# A nanobody on the helical face of a DUF721 protein

The surface this nanobody covers is mostly helix, with hydrophobic side chains, including a tryptophan and a methionine, lying among charged ones. It belongs to a DUF721 domain-containing protein from a Latescibacteria bacterium. Every structure here is computed, not measured, and each outcome is a model's judgement of the predicted interface.

Target sequence: MLRPLGELIELWASSLGIERKLSEWRACSLWEEVVGEAIARNTAVMGIQGGVLVVRVRSAPWRNELFFMKPEILEKLNHRIGRKVVRDIRFVQ

Starting nanobody: QVQLVESGGALVQPGGSLRLSCAASGFTIKDAVVRWYRQAPGKEREWVAGMTGLGGRKSYEDSVKGRFTISRDDARNTVYLQMNSLKPEDTAVYYCNVLYDENYWGQGTQVTVSS

Predicted complex (target, then binder):
Amino acid sequence: MLRPLGELIELWASSLGIERKLSEWRACSLWEEVVGEAIARNTAVMGIQGGVLVVRVRSAPWRNELFFMKPEILEKLNHRIGRKVVRDIRFVQ
Amino acid sequence: QVQLVESGGALVQPGGSLRLSCAASGFTIKDAVVRWYRQAPGKEREWVAGMTGLGGRKSYEDSVKGRFTISRDDARNTVYLQMNSLKPEDTAVYYCNVLYDENYWGQGTQVTVSS
């Protein structure tokens, strides 16, 4: 069966796991848009591994608040990505 | 220059209502954590109500649940506390607190509930 070139590229990307990596990159890139300026100024996205987004939070007051905001942040991130890519957020010092 | 200015404190009778305002300048309260505290004479300052930055989830100290409502108007950069069914034990200086890059405090506004 002959397929359009773009479709074949997408199939190859999916088979190599590149689509998941692009989605993970998008999760890191969407942080500020999802959480807003106040949170973004007090955080730094360190990366994502195995669906776990690692975010540095040096402010103890903000670390405490973000712990309780985690479910909302996860929902917003995955909604913007269009699928469930981020399983958890780990807030580190 | 960051500033929080509370207003709306007054003398009211038990059962009455008041609306406190906290106007912020020098930064935007959008997505910041906003809170109200109060301090009665001779007592420690106690948390009354809070509103998260993301999603705006509200929380209240047990003694004010159902009577007080925290809200925010990001366009006016202002936090509110609607206080209904006021009791003498609500008498205190009320303080606005905003967590943005650090904790900011207002100067307070006096609420007195007395017959």
């Amino acid at each position: 069966m002959l397929r359009p070139l773009g479709e074949l590229i997408e199939l190859w990307a999916s088979s190599l796991g590149i689509e998941r990596k692009l989605s993970e990159w998008r999760a890191c890139s969407l942080w500020e848009e999802v959480v807003g300026e106040a949170i973004a100024r007090n955080t730094a996205v360190m990366g994502i591994q195995g669906g776990v987004l690692v975010v540095r939070v040096r402010s103890a007051p903000w670390r405490n608040e973000l712990f309780f905001m985690k479910p909302e942040i996860l929902e917003k991130l995955n909604h913007r990505i269009g699928r469930k890519v981020v399983r958890d957020i780990r807030f580190v010092q | 220059q960051v500033q929080l200015v509370e207003s709306g404190g007054a003398l009211v009778q038990p059962g009455g209502s008041l609306r406190l305002s906290c106007a912020a300048s020098g930064f935007t309260i959008k997505d910041a954590v906003v809170r109200w505290y109060r301090q009665a004479p001779g007592k420690e300052r106690e948390w009354v109500a809070g509103m998260t930055g993301l999603g705006g989830r509200k929380s209240y100290e047990d003694s004010v649940k159902g009577r007080f409502t925290i809200s925010r108007d990001d366009a006016r950069n202002t936090v509110y506390l609607q206080m209904n069914s006021l009791k003498p034990e609500d008498t205190a200086v009320y303080y606005c607190n905003v967590l943005y890059d650090e904790n900011y405090w207002g100067q307070g506004t006096q609420v007195t509930v007395s017959s």

Numbering is sequential along each chain, not by an antibody scheme. At the start, the binder's CDR1 rests V33 against target W62 and E65 and pairs R35 with that glutamate. CDR2 reaches target M69, E72, I73 and K76, while CDR3 meets target A38, R41, N42, P61 and W62. Every swap is in the binder, and each variant is built from and compared with the best design so far, the incumbent.

## The surface from W62 to K76

Do A32→M and V33→H in CDR1, with L99→S in CDR3, improve, impair or maintain predicted binding?

Result: They likely impair it. The model cannot place this variant with confidence. Binder A32 only grazes target A38, but V33 and L99 both lie against target W62, so putting polar side chains at both may strip the tryptophan of its hydrophobic partners.

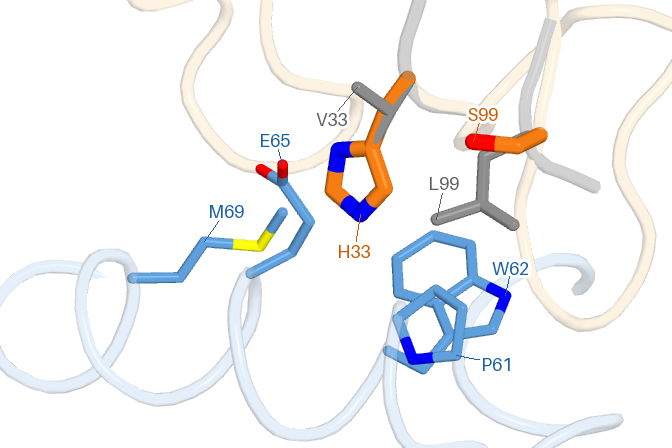
V33→H and L99→S overlaid on the incumbent's pose near target P61, W62, E65 and M69, with old side chains gray, new ones orange and target residues blue. Each close-up shows one of several predicted models, with close polar atoms joined by dashes; the text follows the consensus of the predictions, so the two can differ.

Does T52→N in CDR2 loosen the binder's modelled hold on the target?

Result: No, the predicted hold becomes firmer, and this variant is the new incumbent. Asparagine sits against target M69 just as threonine does. Nearby, target E72 loses its salt bridge to binder R57 and gains a hydrogen bond to the backbone of binder G55. The benefit may therefore come from how the loop settles.

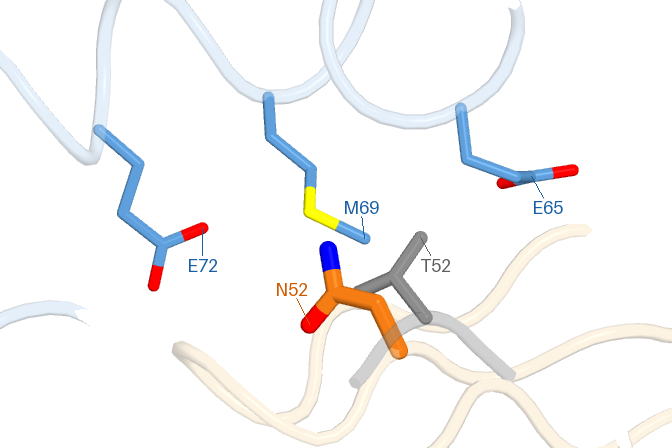
T52→N beside target E65, M69 and E72.

Gain, loss or no change from K30→F in CDR1 with L54→F in CDR2?

Result: A predicted loss. No reliable pose emerges. Binder K30 hardly reaches target A38, whereas L54 nestles among target V35, M69, E72, I73 and K76. A rigid ring may not fit where leucine does, though either swap could be responsible.

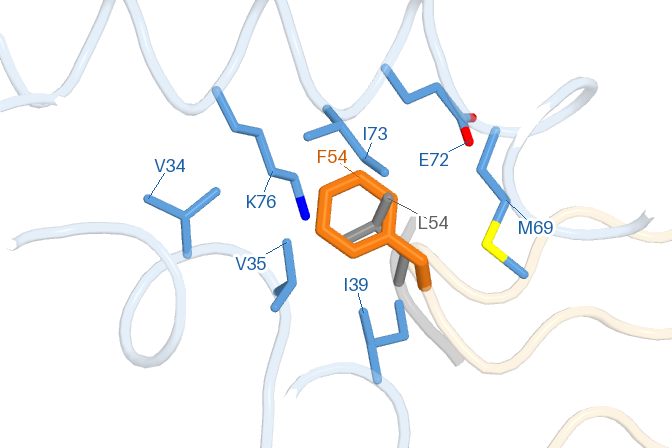
L54→F among target V35, M69, E72, I73 and K76.

Would L54→P with Y100→Q, in CDR3, be expected to mature affinity?

Result: No, predicted affinity erodes sharply. The binder's placement becomes uncertain. Proline constrains the backbone and lacks leucine's reach toward target I73, while glutamine removes the ring that lies on target A38 and R41. Two separate patches probably suffer at once.

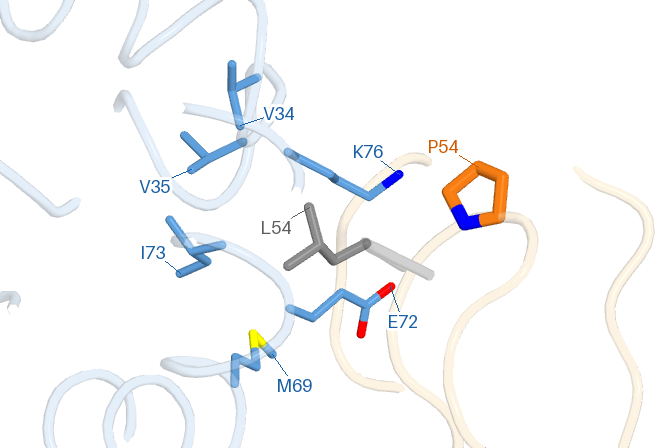
L54→P overlaid on the incumbent's pose near target V35, M69, I73 and K76.

## Where CDR1 and CDR3 meet the target

What do R35→P, L99→Y and Y100→G do to predicted binding?

Result: They weaken it greatly. The model finds no convincing pose. Proline cannot keep binder R35's salt bridge to target E65, glycine has no side chain to offer target A38 and R41, and tyrosine brings extra bulk to target P61 and W62. Any of these could contribute.

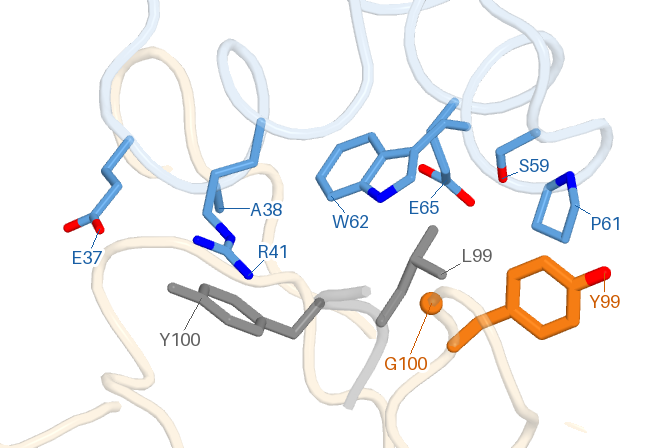
L99→Y and Y100→G overlaid on the incumbent's pose near target A38, R41, P61 and W62.

True or false: a variant with K30→M and Y100→H is predicted to bind about as well as the incumbent?

Result: False; it is predicted to bind worse. Binder position 30 stays at the fringe of target A38. Histidine at 100 keeps the backbone hydrogen bonds to target N42 and W62 and still lies on A38, but no longer covers R41. That lost packing is a plausible cost.

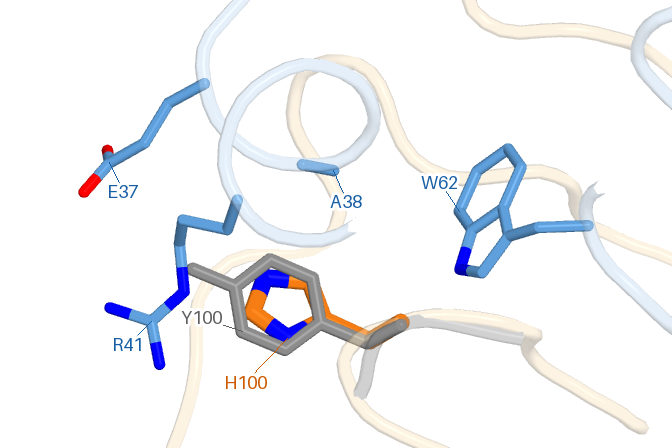
Y100→H beside target A38, R41 and W62.

Would you estimate that V33→P with L99→F improves, impairs or maintains binding?

Result: It likely impairs binding severely. The complex cannot be modelled reliably. Both original side chains touch target W62, and both replacements are nonpolar, which suggests that hydrophobicity alone is not enough here and that shape matters too.

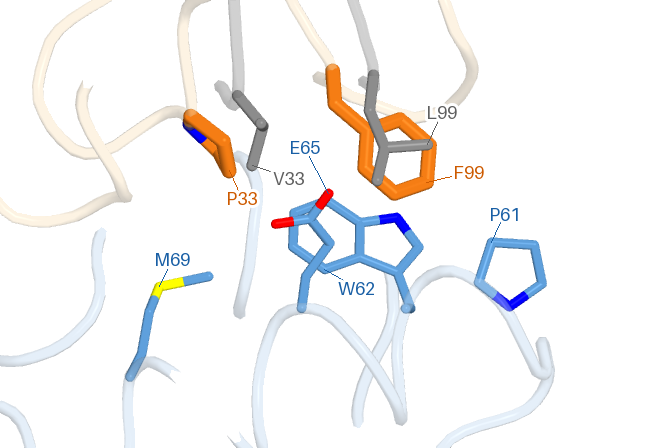
L99→F and V33→P near target P61, W62 and E65.

Do N52→I, L99→F and Y100→Q reduce how well the binder is expected to hold on?

Result: Yes, the predicted hold is much reduced. There is no dependable pose to inspect. Isoleucine might seem a natural neighbor for target M69, but any effect it has is masked by two CDR3 swaps that disturb the packing on target P61, W62, A38 and R41.

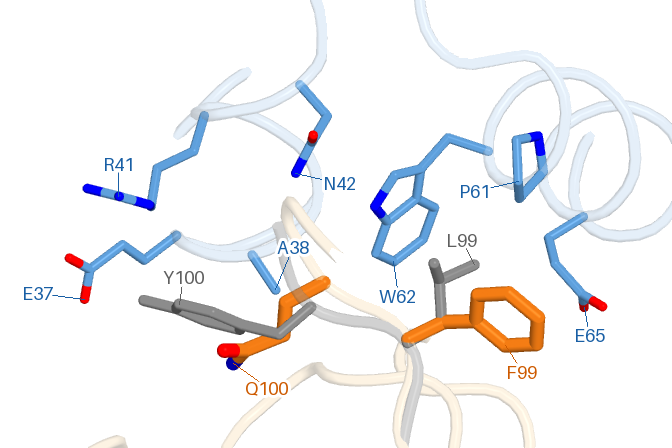
Y100→Q and L99→F overlaid on the incumbent's pose near target A38, R41, P61 and W62.

## The patch around I39 and the edge by P61

Is G53→L in CDR2 a gain, a loss or no change?

Result: Essentially no predicted change, so the incumbent stays. Glycine has no stable contact, while leucine reaches target I39 and W62, and binder R57 regains its salt bridge to target E72. However, binder D31 loses its contacts with target G36 and the E37 backbone, and binder G55 loses its hydrogen bond to E72. These changes may roughly cancel.

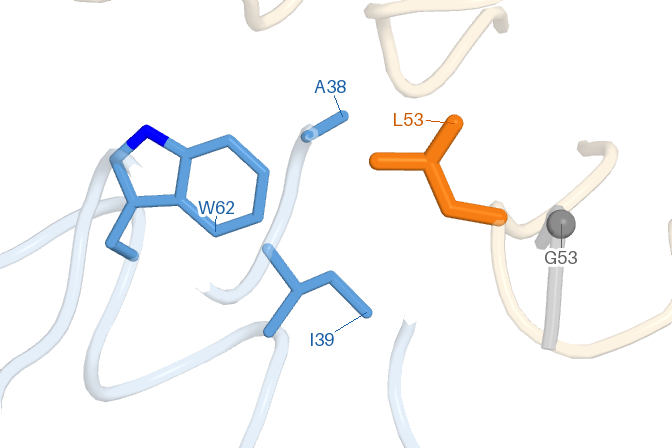
G53→L beside target A38, I39 and W62.

Would G53→L together with N103→E, in CDR3, count as affinity maturation in the model?

Result: Yes, predicted affinity matures markedly, and both swaps join the incumbent. The pose shifts. Binder L53 again meets target I39 and W62, with the same trade of contacts as before, but now binder D31 forms a salt bridge with target R41 and binder D101 makes a backbone hydrogen bond with target R58.

Because G53→L alone is neutral, N103→E makes the difference in this background. Yet position 103 only brushes target P61 before and after, so its effect is probably indirect, perhaps through charge or loop position.

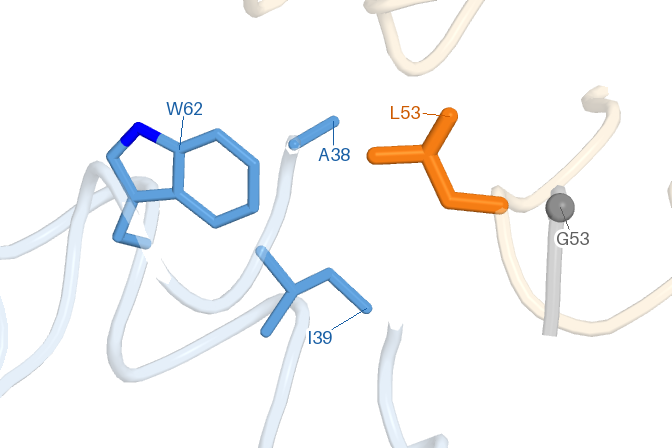
G53→L in the variant that also carries N103→E, with target A38, I39 and W62.

What happens to modelled binding with L53→I, Y100→F and E103→Q?

Result: It weakens greatly. Isoleucine still touches target I39 and W62, and glutamine stays marginal to P61, but position 100 loses its backbone hydrogen bond to target N42. The binder's D31 and D101 links to target R41 and R58 also vanish, and binder L54 trades target I39 for K76. Conservative swaps can apparently add up to a different fit.

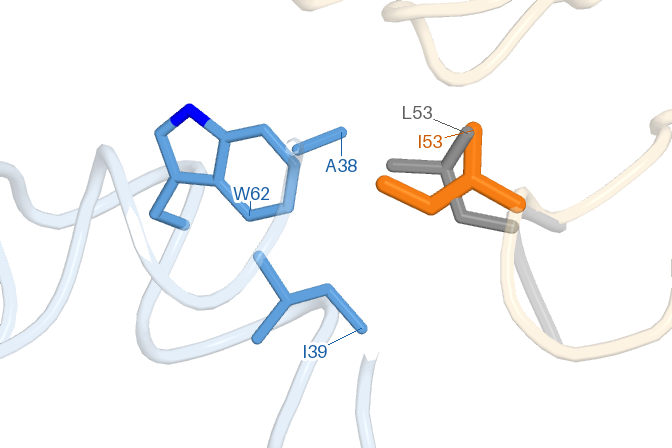
L53→I against target A38, I39 and W62.

True or false: D31→N in CDR1, with L53→F and Y100→W, leaves predicted binding about equal?

Result: False; predicted binding is far worse. The model settles on no trustworthy pose. Asparagine lacks the charge that pairs binder D31 with target R41, and two enlarged side chains may crowd the region around target W62.

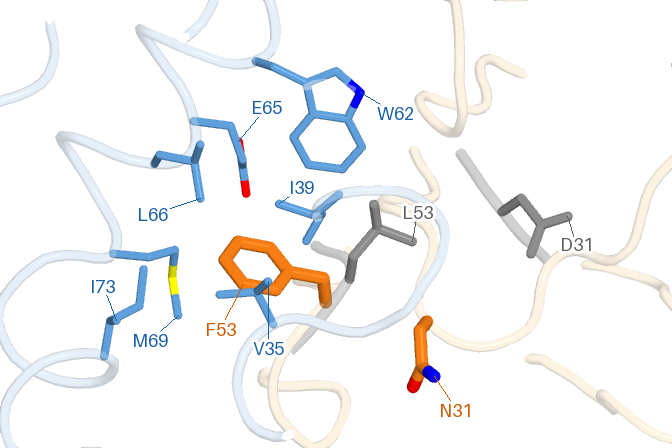
L53→F and D31→N, with target V35, I39, W62 and M69 among the residues drawn.

## The surface around E65 and W62

Should the CDR1 swaps I29→V, V34→L and R35→K be expected to improve, impair or maintain binding?

Result: They likely improve it, and all three pass into the incumbent. Binder positions 29 and 34 make no lasting target contact either way, and lysine preserves the salt bridge to target E65. Binder D31 actually loses its salt bridge to target R41, L99 its packing on E65, and Y100 its backbone hydrogen bond to W62. The contacts do not explain the gain, and no single swap can be credited.

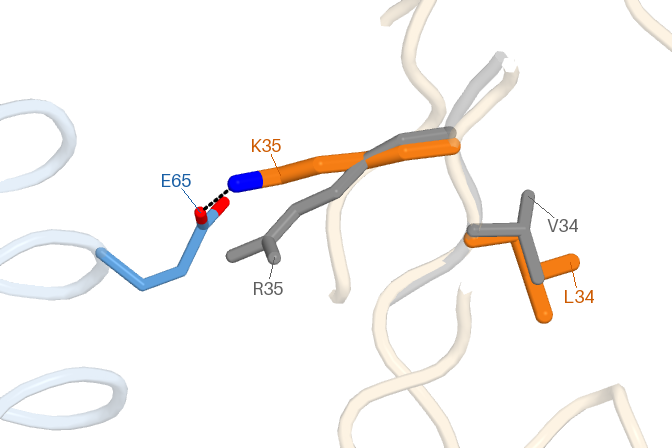
R35→K and V34→L, shown with target E65.

Do L53→K, L54→W and L99→Y loosen the predicted hold?

Result: Yes, drastically. The binder has no well-defined placement. Binder L53 lies on target A38, I39 and W62, a nonpolar setting likely to resist a charge. Meanwhile, large rings replace the leucines that fit against target I73 and P61.

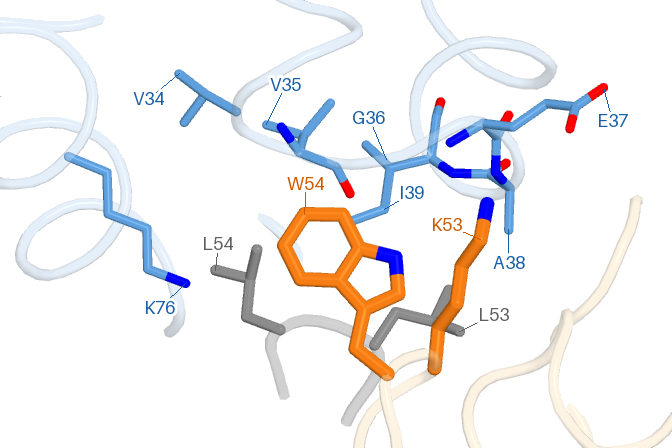
L54→W and L53→K overlaid on the incumbent's pose near target V35, A38, I39 and K76.

Gain, loss or no change from L99→M with Y100→M?

Result: A large predicted loss. Methionine at 99 keeps target P61 and W62 and adds E65. The backbone hydrogen bond at 100 moves from target N42 to W62, while binder D101 leaves W62 for a salt bridge with target R41 and a hydrogen bond with N42. Binder L53 slips off target A38. New contacts need not mean a better interface, and these may reflect a less favorable seating of CDR3.

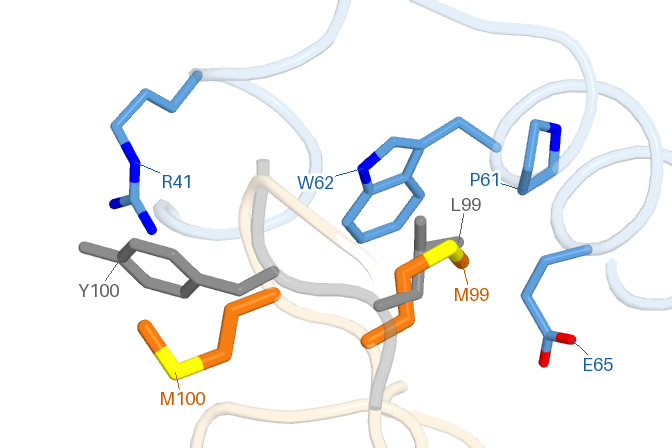
L99→M and Y100→M near target R41, P61, W62 and E65.

Are L99→Y and Y100→V predicted to mature affinity?

Result: No, computed affinity erodes steeply. The pose is left unresolved. Tyrosine may be too large against target P61 and W62, and β-branched valine could alter the backbone that bonds to target N42.

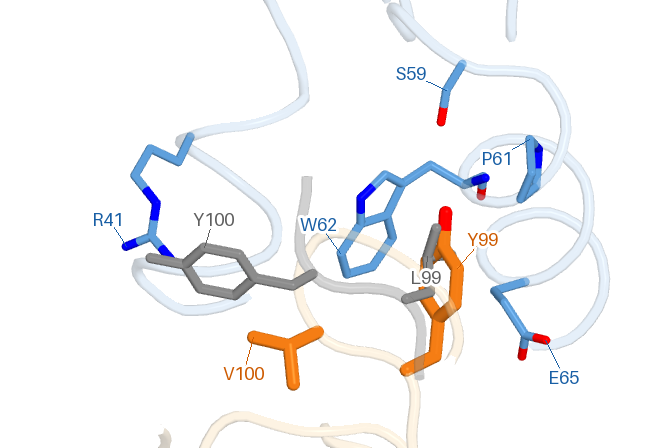
L99→Y and Y100→V near target R41, P61 and W62.

What does L99→Y do to predicted binding when paired with D31→E?

Result: The pair weakens it greatly. Again the model cannot seat the binder securely. Binder D31 now only skims target A38 and R41, and glutamate keeps its charge. Suspicion therefore falls on the tyrosine facing target P61 and W62, although it is not tested alone.

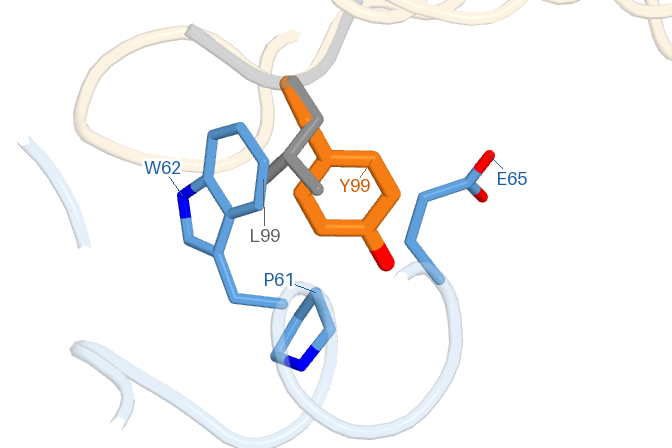
L99→Y overlaid on the incumbent's pose near target P61, W62 and E65.

## The flanks at E72 and R58

True or false: with R57→Q in CDR2 and E103→D, predicted binding stays about the same?

Result: False; the variant is predicted to bind worse. Neutral glutamine gives up the salt bridge and scarcely reaches target E72. Binder D103 now rests on target P61, and binder Y100 recovers its backbone hydrogen bond to W62. The missing charge pair is a plausible cause, though an earlier variant improves despite losing it.

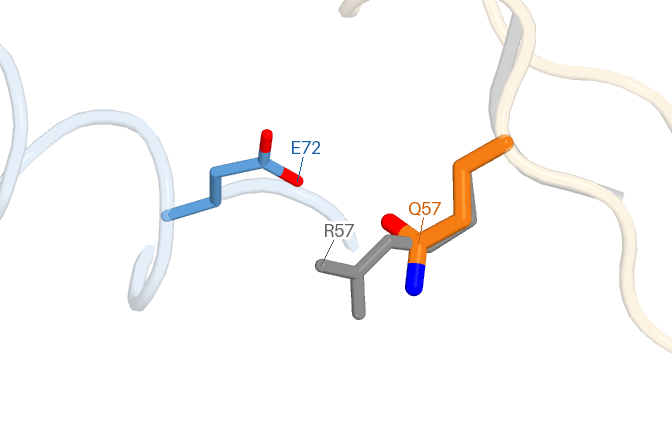
R57→Q beside target E72.

What is your estimate for L53→V, Y100→I and D101→Q: improved, impaired or maintained binding?

Result: Likely impaired. Valine retains target A38, I39 and W62, but the backbone hydrogen bond at 100 switches from target N42 to W62. Binder D101's packing on target R58 and backbone bond to W62 give way to glancing contacts with N42, S59 and W62. Binder E103 settles on target P61, and L54 again exchanges I39 for K76, suggesting that both loops shift.

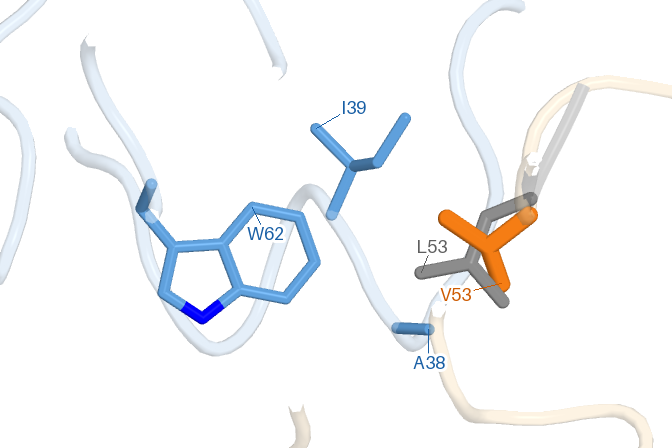
L53→V against target A38, I39 and W62.

## What this surface asks of a binder

The best design carries I29→V, V34→L, R35→K, T52→N, G53→L and N103→E. It is predicted to bind far better than the starting nanobody, with a confidently modelled interface.

Final sequence: QVQLVESGGALVQPGGSLRLSCAASGFTVKDAVLKWYRQAPGKEREWVAGMNLLGGRKSYEDSVKGRFTISRDDARNTVYLQMNSLKPEDTAVYYCNVLYDEEYWGQGTQVTVSS

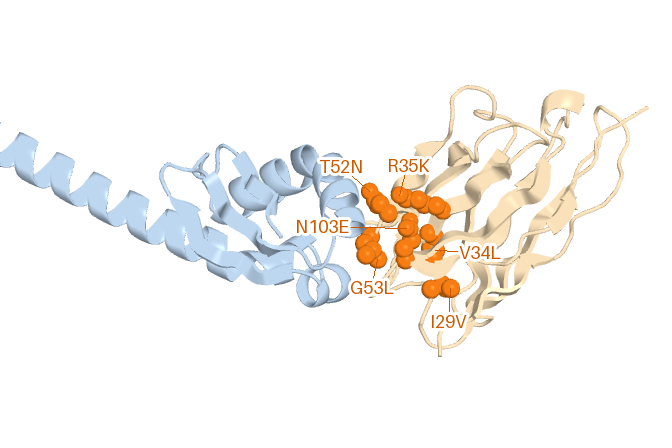
The whole final complex, with the target pale blue, the binder pale orange and side chains that differ from the start as orange spheres.

The predictions favor a center of moderately sized aliphatic side chains. Binder V33, L53 and L99 gather around target W62, while L54 fits among target V35, I39, M69, E72 and I73. Beside target M69, they prefer asparagine to threonine at binder position 52.

Around that center, they favor positive side chains at binder 35 and 57, facing target E65 and E72. In CDR3 they favor keeping Y100 and D101, with their backbone hydrogen bonds to target N42 and W62, and pairing glutamate at 103 with leucine at 53.

The predictions argue against aromatic rings at binder 53, 54 or 99, proline at 33, 35 or 54, a charge at 53, and replacing Y100. Each of these appears only alongside other swaps, so the cautions rest on patterns across variants, and all await an experiment.